# Side-chain preferences of a minibinder against a DUF3718 domain-containing protein

An arginine projects from a strand of the target, a DUF3718 domain-containing protein from Cyanophyceae, placing a positive charge among small and hydrophobic side chains. A helical minibinder of 77 residues is modelled against this surface. All structures and effects on binding described here are computed, not measured.

Target sequence: MNYLKVLPILSIFAFPAMAMAQYPIIFNHVKYVSISQESCIRRAEIAAKDSGFDSNFEPLANGAFGVNGNYSVSIRCEARRGVVFFAVAGPDNRTASNLVKRVQQSF

Starting binder: MKEKADRYVEEIKELAKEYDTPAEAAVEFFKRNNLPLSAPFLFDVLYFAISVKDGLLTEEVVEDMKKRALKFLEKNS

Backbone model:
Amino acid sequence: MNYLKVLPILSIFAFPAMAMAQYPIIFNHVKYVSISQESCIRRAEIAAKDSGFDSNFEPLANGAFGVNGNYSVSIRCEARRGVVFFAVAGPDNRTASNLVKRVQQSF
Amino acid sequence: MKEKADRYVEEIKELAKEYDTPAEAAVEFFKRNNLPLSAPFLFDVLYFAISVKDGLLTEEVVEDMKKRALKFLEKNS
């Protein structure tokens, strides 16, 4: 039995900037992978932390979540479909774009 | 609630086809339905919209999204 699947991180409201009733700017990326779900989740956790998303960091049952200042990252591993999704949400267009690029490159 | 969750999934699918980016489709879906912002569900909608645009949709993915939409509706009803 694995600790990773028991954390209901999804109940944490990880969009501090969204308390202002504005939708965040979101950038996303898709990677196609040939690795196990378990390896994908481990790599997702490392990539998020190495890219500075170590505040409010939460392992997810299917990936990782973390915060870097006013920016959030979500990584979702769907290894059975051969894909990993990356998304960064936050207030500035260029910064969100650069952060998602950094996270997926660190993966 | 199951019927509403199914309608949500169909609406997201159509918005993903109509908008240039999955992020625009996800935000528009929340706006049109006056949904409270929820990080988990916003990312669920986003990743489903990506799957639609990238031709990654399967029956399993659709059923999973219906379950996620139902869970969201139950939490926010």
């Amino acid at each position: 039995m694995n600790y990773l699947k028991v954390l209901p991180i999804l109940s944490i409201f990880a969009f501090p900037a969204m308390a202002m009733a504005q939708y965040p700017i979101i950038f996303n990326h898709v990677k196609y992978v040939s690795i196990s779900q378990e390896s994908c989740i481990r790599r997702a956790e490392i990539a998020a932390k190495d890219s500075g998303f170590d505040s409010n960091f939460e392992p997810l049952a299917n990936g990782a979540f973390g915060v870097n200042g006013n920016y959030s990252v979500s990584i979702r591993c769907e290894a059975r479909r051969g894909v990993v999704f990356f998304a960064v949400a936050g207030p500035d267009n260029r910064t969100a774009s650069n952060l998602v690029k950094r996270v997926q490159q660190s993966f | 609630m199951k019927e509403k969750a199914d309608r949500y999934v169909e609406e997201i699918k159509e918005l993903a086809k109509e908008y240039d980016t999955p992020a625009e489709a996800a935000v528009e879906f929340f706006k049109r339905n006056n949904l409270p912002l929820s990080a988990p569900f916003l990312f669920d909608v986003l990743y489903f919209a990506i799957s639609v645009k990238d031709g990654l949709l399967t029956e399993e993915v659709v059923e999973d999204m219906k379950k996620r939409a139902l869970k969201f509706l139950e939490k926010n009803s």

At the start, the binder's third helix lies across the target strands, with binder D44 paired to that arginine, R76. The second helix covers target Y23 and I26, while the fourth helix and the loop before it reach target R80 and R81. Each round mutates the template, meaning the best binder design so far, and mutations carry forward only when predicted binding improves.

## Round 1: F30I and L35G

F30I in helix 2 and L35G in the following loop reduce predicted binding. Binder F30 rests against target Y23 and L35 grazes it, whereas neither replacement keeps a stable contact. The lost aromatic packing is a plausible cause, although glycine may also loosen the loop.

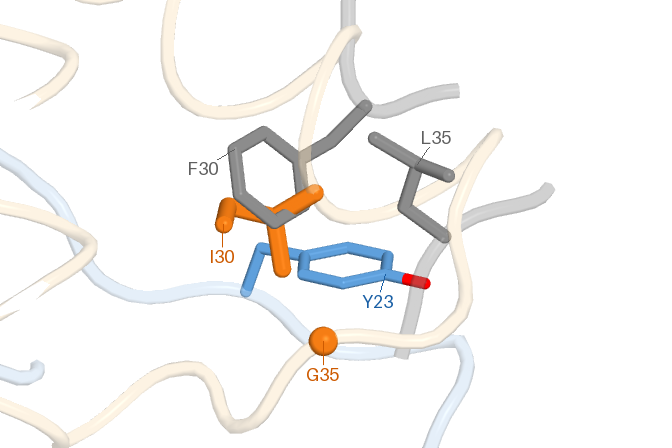
F30I and L35G beside target Y23, with old side chains in gray, new ones in orange and target residues in blue. The close-ups each come from a single predicted structure, whose polar contacts are dashed; the text counts only contacts that most of the models share.

## Round 2: P40D and Y47R

P40D with Y47R, both in helix 3, gives a poorer predicted binder. Binder Y47 hydrogen-bonds to target S74 and packs against S74, R76, F85 and A87. Arginine retains the R76 and F85 packing but loses the hydrogen bonds and brings its own positive charge close to R76. Position 40 makes no lasting contact in either form.

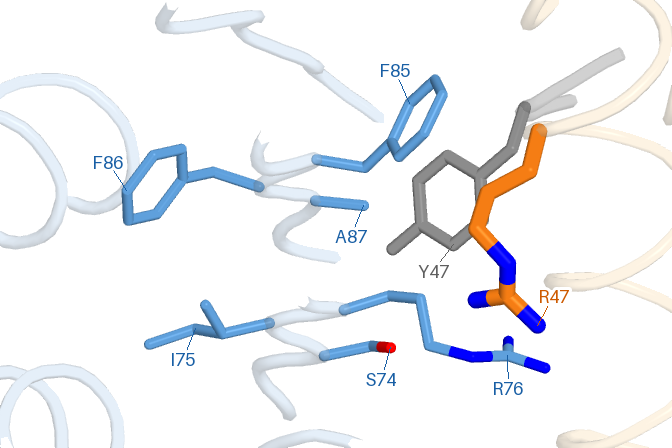
Y47R among target S74, R76, F85 and A87.

## Round 3: L42F and E60W

With L42F in helix 3 and E60W in helix 4, predicted binding is sharply reduced. Binder L42 touches target F15 and I26, but phenylalanine keeps only I26. Tryptophan lies against target R80 and R81 at the expense of the glutamate's salt bridge to R80. Either loss could contribute.

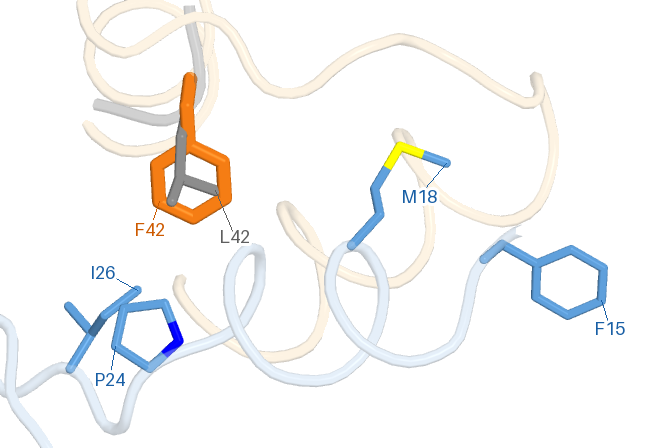
L42F with target F15, M18, P24 and I26.

## Round 4: A39V and D44I

A39V and D44I in helix 3 improve predicted binding, and both enter the template. Position 39 leaves target F15 for light contact with F65, S72 and A89, while isoleucine gives up the salt bridge and merely brushes target R76. Binder F43 gains packing against target S72, V73 and V88, so the benefit may lie in how the helix sits on the strands.

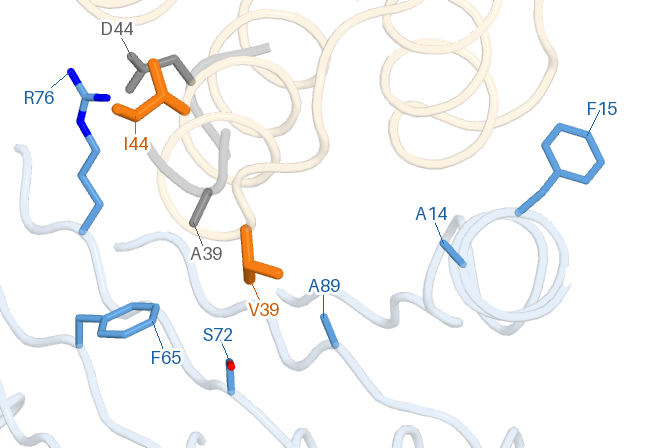
A39V and D44I with target F15, F65, S72, R76 and A89.

## Round 5: F43L

F43L alone, in helix 3, yields a much poorer predicted binder. Leucine keeps target S72, S74 and A89 but loses F65, V73, A87 and V88. Binder Y47 also shifts its hydrogen bonds from target S74 to N62 and E78. In this template, the smaller side chain appears to cover too little of the strand surface.

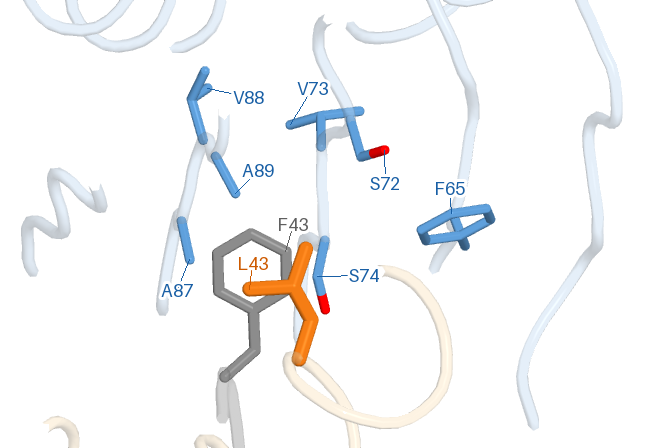
F43L against target F65, S72, S74, A87 and A89.

## Round 6: F43S and Y47I

Predicted binding is greatly reduced by F43S with Y47I. In the template, these two binder rings span the target strands from F65 to F85, and Y47 hydrogen-bonds to target S74 and the backbone of A87. The variant cannot be placed reliably, which suggests that the pair helps anchor helix 3.

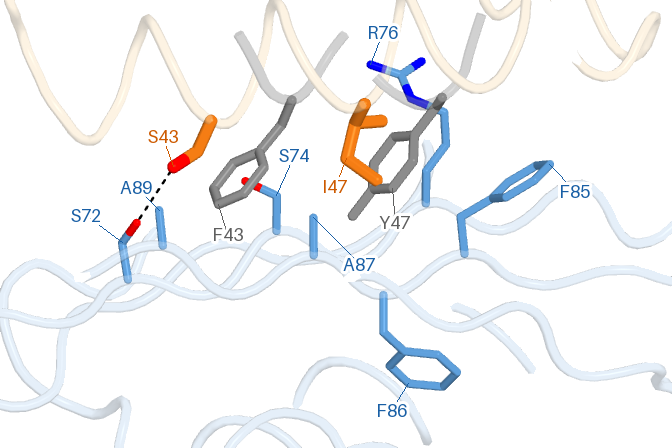
F43S and Y47I with target S72, S74, R76, F85 and A87.

## Round 7: I44D and L46N

I44D and L46N in helix 3 make a better predicted binder, which becomes the template. The returning aspartate restores the salt bridge to target R76. Asparagine hydrogen-bonds to target N28, where leucine only skimmed I26, N28 and A87. Binder Y47 meanwhile trades its bonds to target S74 for bonds to N62 and E78. Both new side chains find complementary polar partners, and their contributions cannot be separated.

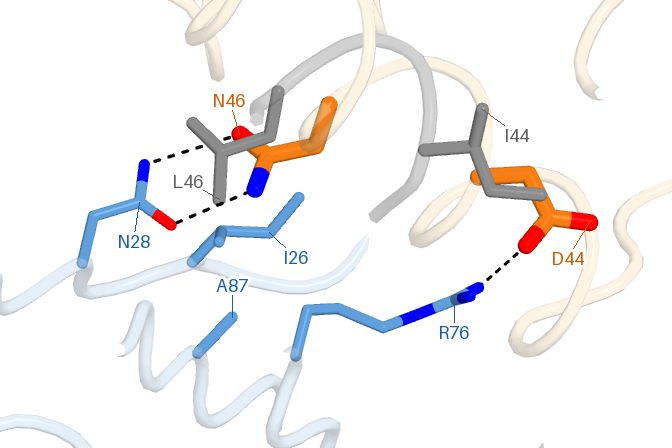
I44D and L46N with target I26, N28, R76 and A87.

## Round 8: P40V and L56Q

Combining P40V with L56Q strongly reduces predicted binding. Binder P40 now rests on target F65, and L56, in the loop after helix 3, holds target R81 through packing and a backbone hydrogen bond. The variant has no dependable binding position, so its contacts cannot show which mutation matters.

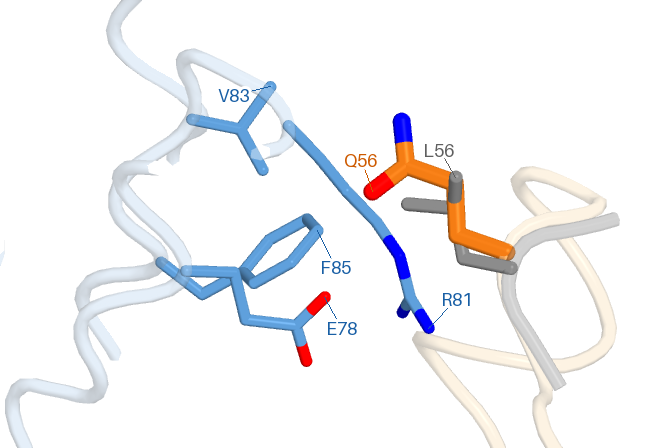
L56Q, overlaid on the template's pose, near target E78, R81, V83 and F85.

## Round 9: F30Y and T58S

The variant carrying F30Y and the loop mutation T58S is a poorer predicted binder. Tyrosine still lies against target Y23, while serine loses the threonine's faint contact with target R81. Binder Y47 also loses its hydrogen bond to target N62. These small differences do not clearly explain the result.

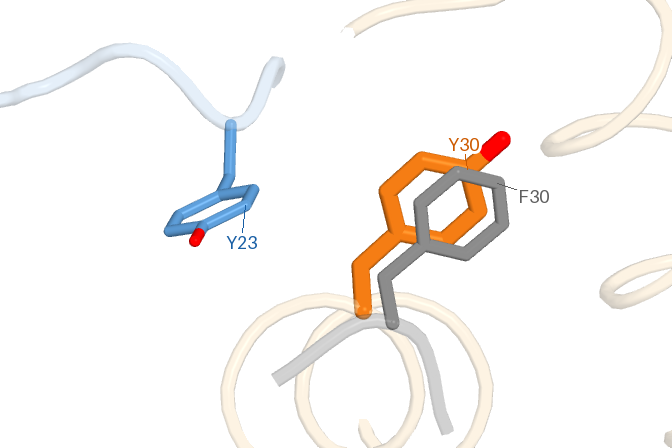
F30Y beside target Y23.

## Round 10: L37Y

L37Y, in the loop before helix 3, greatly reduces predicted binding. Both side chains contact target Y23 and P24, although binder Y47 loses its bond to target N62. The contacts explain little of so large an effect; the bulkier ring may fit poorly against this target loop.

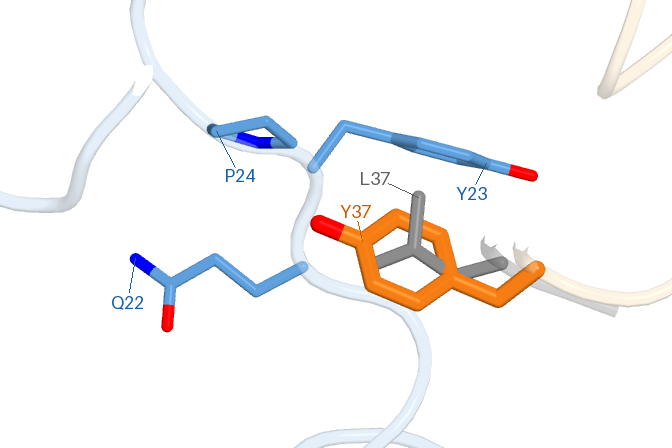
L37Y with target Q22, Y23 and P24.

## Round 11: F43Y and Y47R

F43Y together with Y47R produces a far poorer predicted binder, with no reliable placement on the target. The first mutation adds a hydroxyl to a ring already packed against the strands. The second replaces the partner of target N62 and E78 with a positive charge at a position facing target R76. Crowding and repulsion are both possible causes.

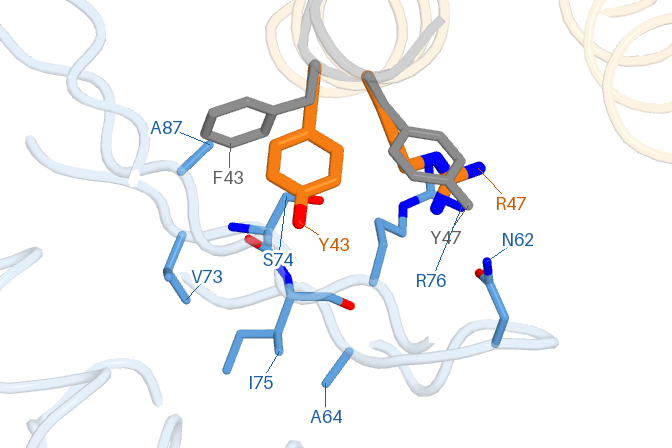
F43Y and Y47R, overlaid on the template's pose, near target N62, S74, R76 and A87.

## Round 12: A23F and Y47D

After A23F in helix 2 and Y47D, predicted binding is much reduced. Phenylalanine extends the alanine's contact with target I26 to P24 and I25. Aspartate forms a salt bridge with target R76 but gives up the tyrosine's contacts with N62, E78 and F85, and binder L56 stops packing against target R81. A matching charge may be no substitute for the ring's reach, though bulk at position 23 could also hurt.

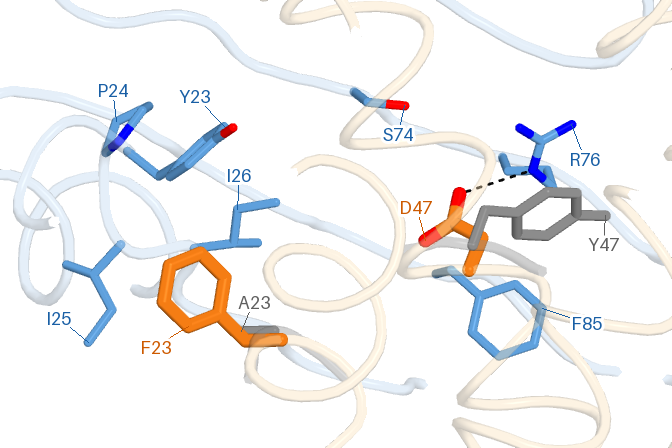
A23F and Y47D with target P24, I25, I26, R76 and F85.

## Round 13: A23M and Y47K

A23M and Y47K give a much poorer predicted binder, whose position on the target is uncertain. Methionine needs more room than the alanine lying against target I26, and lysine replaces a flat ring beside target R76 with a flexible, like-charged chain. Either could unsettle the interface.

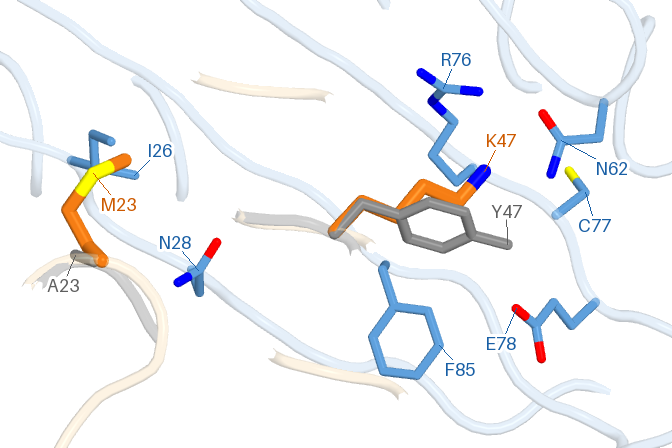
A23M and Y47K, overlaid on the template's pose, near target I26, N62, R76, E78 and F85.

## Round 14: V39M and R68E

Predicted binding is reduced when V39M accompanies R68E in helix 4. Methionine contacts target P24 instead of F65, S72 and A89. Glutamate removes a positive charge near target R76 but finds no steady partner. Binder Y47 switches from target N62 and E78 back to S74, and binder F43 loses target V88, suggesting a shift of helix 3 that outweighs any relief of repulsion.

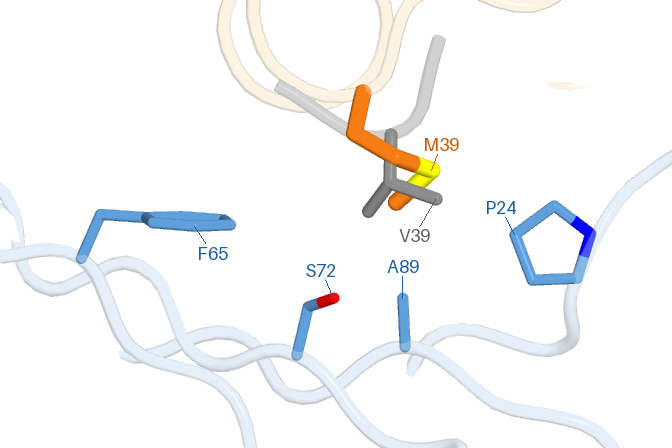
V39M with target P24, F65, S72 and A89.

## Round 15: L37I and L42R

L37I with L42R sharply reduces predicted binding. Isoleucine keeps target Y23 but loses P24. Arginine preserves the leucine's packing against target P24 and I26 and adds a hydrogen bond to the P24 backbone, yet binder A23 loses its contact with I26. A long, charged side chain may suit this nonpolar patch badly, and the altered branching at position 37 may add to the cost.

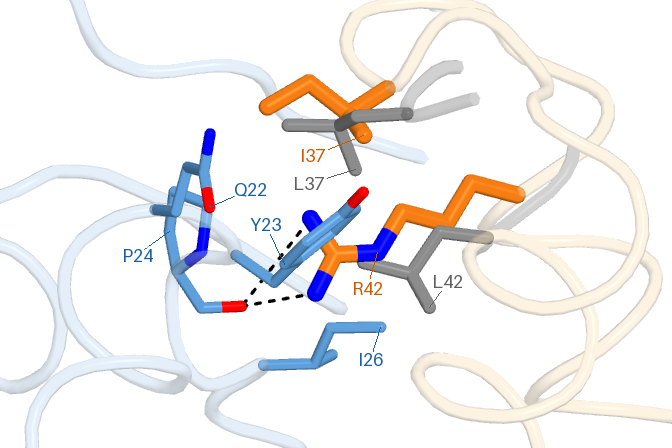
L37I and L42R with target Q22, Y23, P24 and I26.

## Round 16: N46T and Y47K

The pair N46T and Y47K makes a far poorer predicted binder, which docks differently. The hydrogen bonds to target N28, N62 and E78 disappear. Both new side chains instead meet target F65, and lysine pairs with target E58. These contacts belong to a displaced binder and apparently fail to compensate.

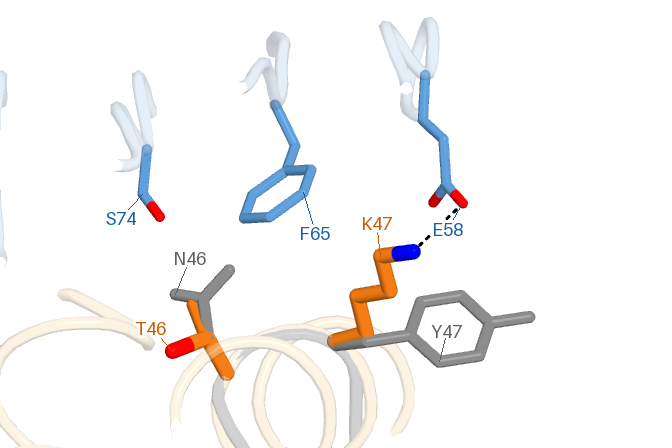
N46T and Y47K near target E58, F65 and S74, with the template overlaid on the new pose.

## Round 17: N46M and I50E

With N46M and I50E in helix 3, predicted binding is strongly reduced. Methionine lies against target I26 and N28 without the asparagine's hydrogen bond. Glutamate now bonds to N28 and still touches target F85, but it puts a charge where isoleucine offered nonpolar packing to both. A hydrogen bond to N28 therefore seems insufficient in itself.

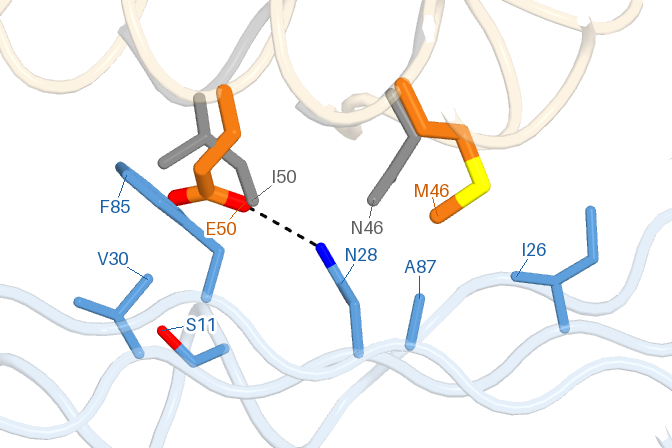
N46M and I50E with target I26, N28, F85 and A87.

## Round 18: V39A and I50T

V39A and I50T result in a much poorer predicted binder. Alanine packs against target F65, and threonine keeps target F85 but loses N28. Binder D64 replaces D44 as the partner of target R76, while binder Y47 loses target N62 and binder L56 loses its packing on target R81. Trimming side chains at both ends of this stretch may change how the helix sits.

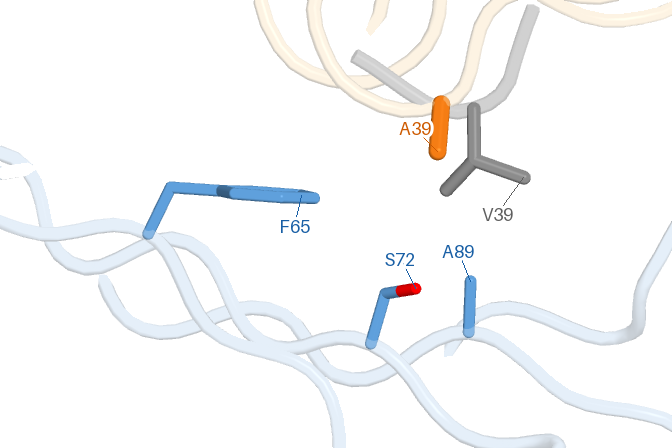
V39A with target F65, S72 and A89.

## Round 19: F43L

F43L, applied to the current template, improves predicted binding and is retained. Leucine gives up target V73, A87 and V88, keeps F65, S72, S74 and A89, and adds I26. Helix 4 gains salt bridges from binder D64 to target R76 and from binder R68 and K71 to target E58.

The same mutation is strongly unfavorable in round 5, and the two templates differ only by I44D and L46N. Those polar residues may hold the helix where leucine can reach both target I26 and F65 and helix 4 can engage.

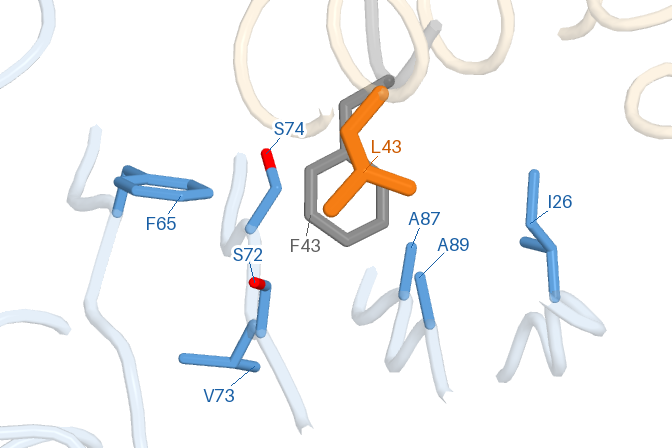
F43L against target I26, F65, S72, S74 and A89.

## The resulting design and the target's preferences

The best design is the round 19 variant, which differs from the start by A39V, F43L and L46N. It is a far better predicted binder than the starting design, and its interface is modelled with confidence.

Final binder: MKEKADRYVEEIKELAKEYDTPAEAAVEFFKRNNLPLSVPFLLDVNYFAISVKDGLLTEEVVEDMKKRALKFLEKNS

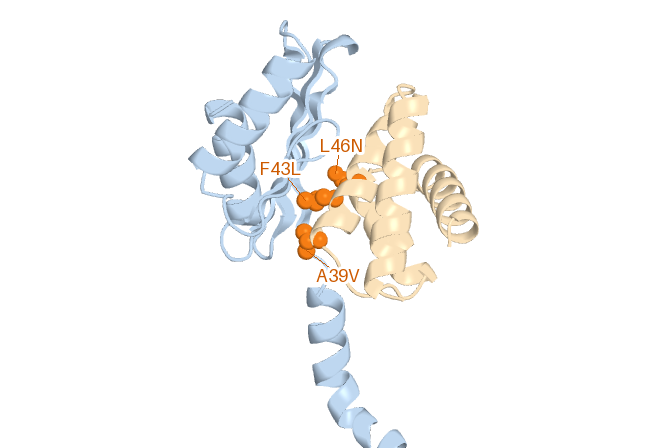
The final complex, with the target in pale blue, the binder in pale orange and side chains that differ from the start as orange spheres.

The predictions favor an interface carried by binder helix 3. Position 47 suits tyrosine, which packs against target R76, E78 and F85 while hydrogen-bonding to N62 and E78. Every variant with a charged or aliphatic residue there fares worse, though each carries a second mutation. Position 43 suits a sizeable hydrophobic side chain, with leucine preferred over phenylalanine only in the template where binder D44 pairs with target R76 and binder N46 bonds to target N28.

Around this center, the favored designs keep binder V39 and P40 near target F65, I50 on target F85 and L56 on target R81. The target patch of Y23, P24 and I26 is best served by binder A23, F30, L37 and L42, all nonpolar. On helix 4, an acidic residue at position 64 complements target R76, and basic residues at 68 and 71 complement target E58.

The predictions disfavor tyrosine at binder position 37 and, on the weaker evidence of paired mutations, extra bulk at 23 or 42 and charge at 42, 47 or 50. An added salt bridge or hydrogen bond does not ensure better predicted binding when the surrounding packing is disturbed.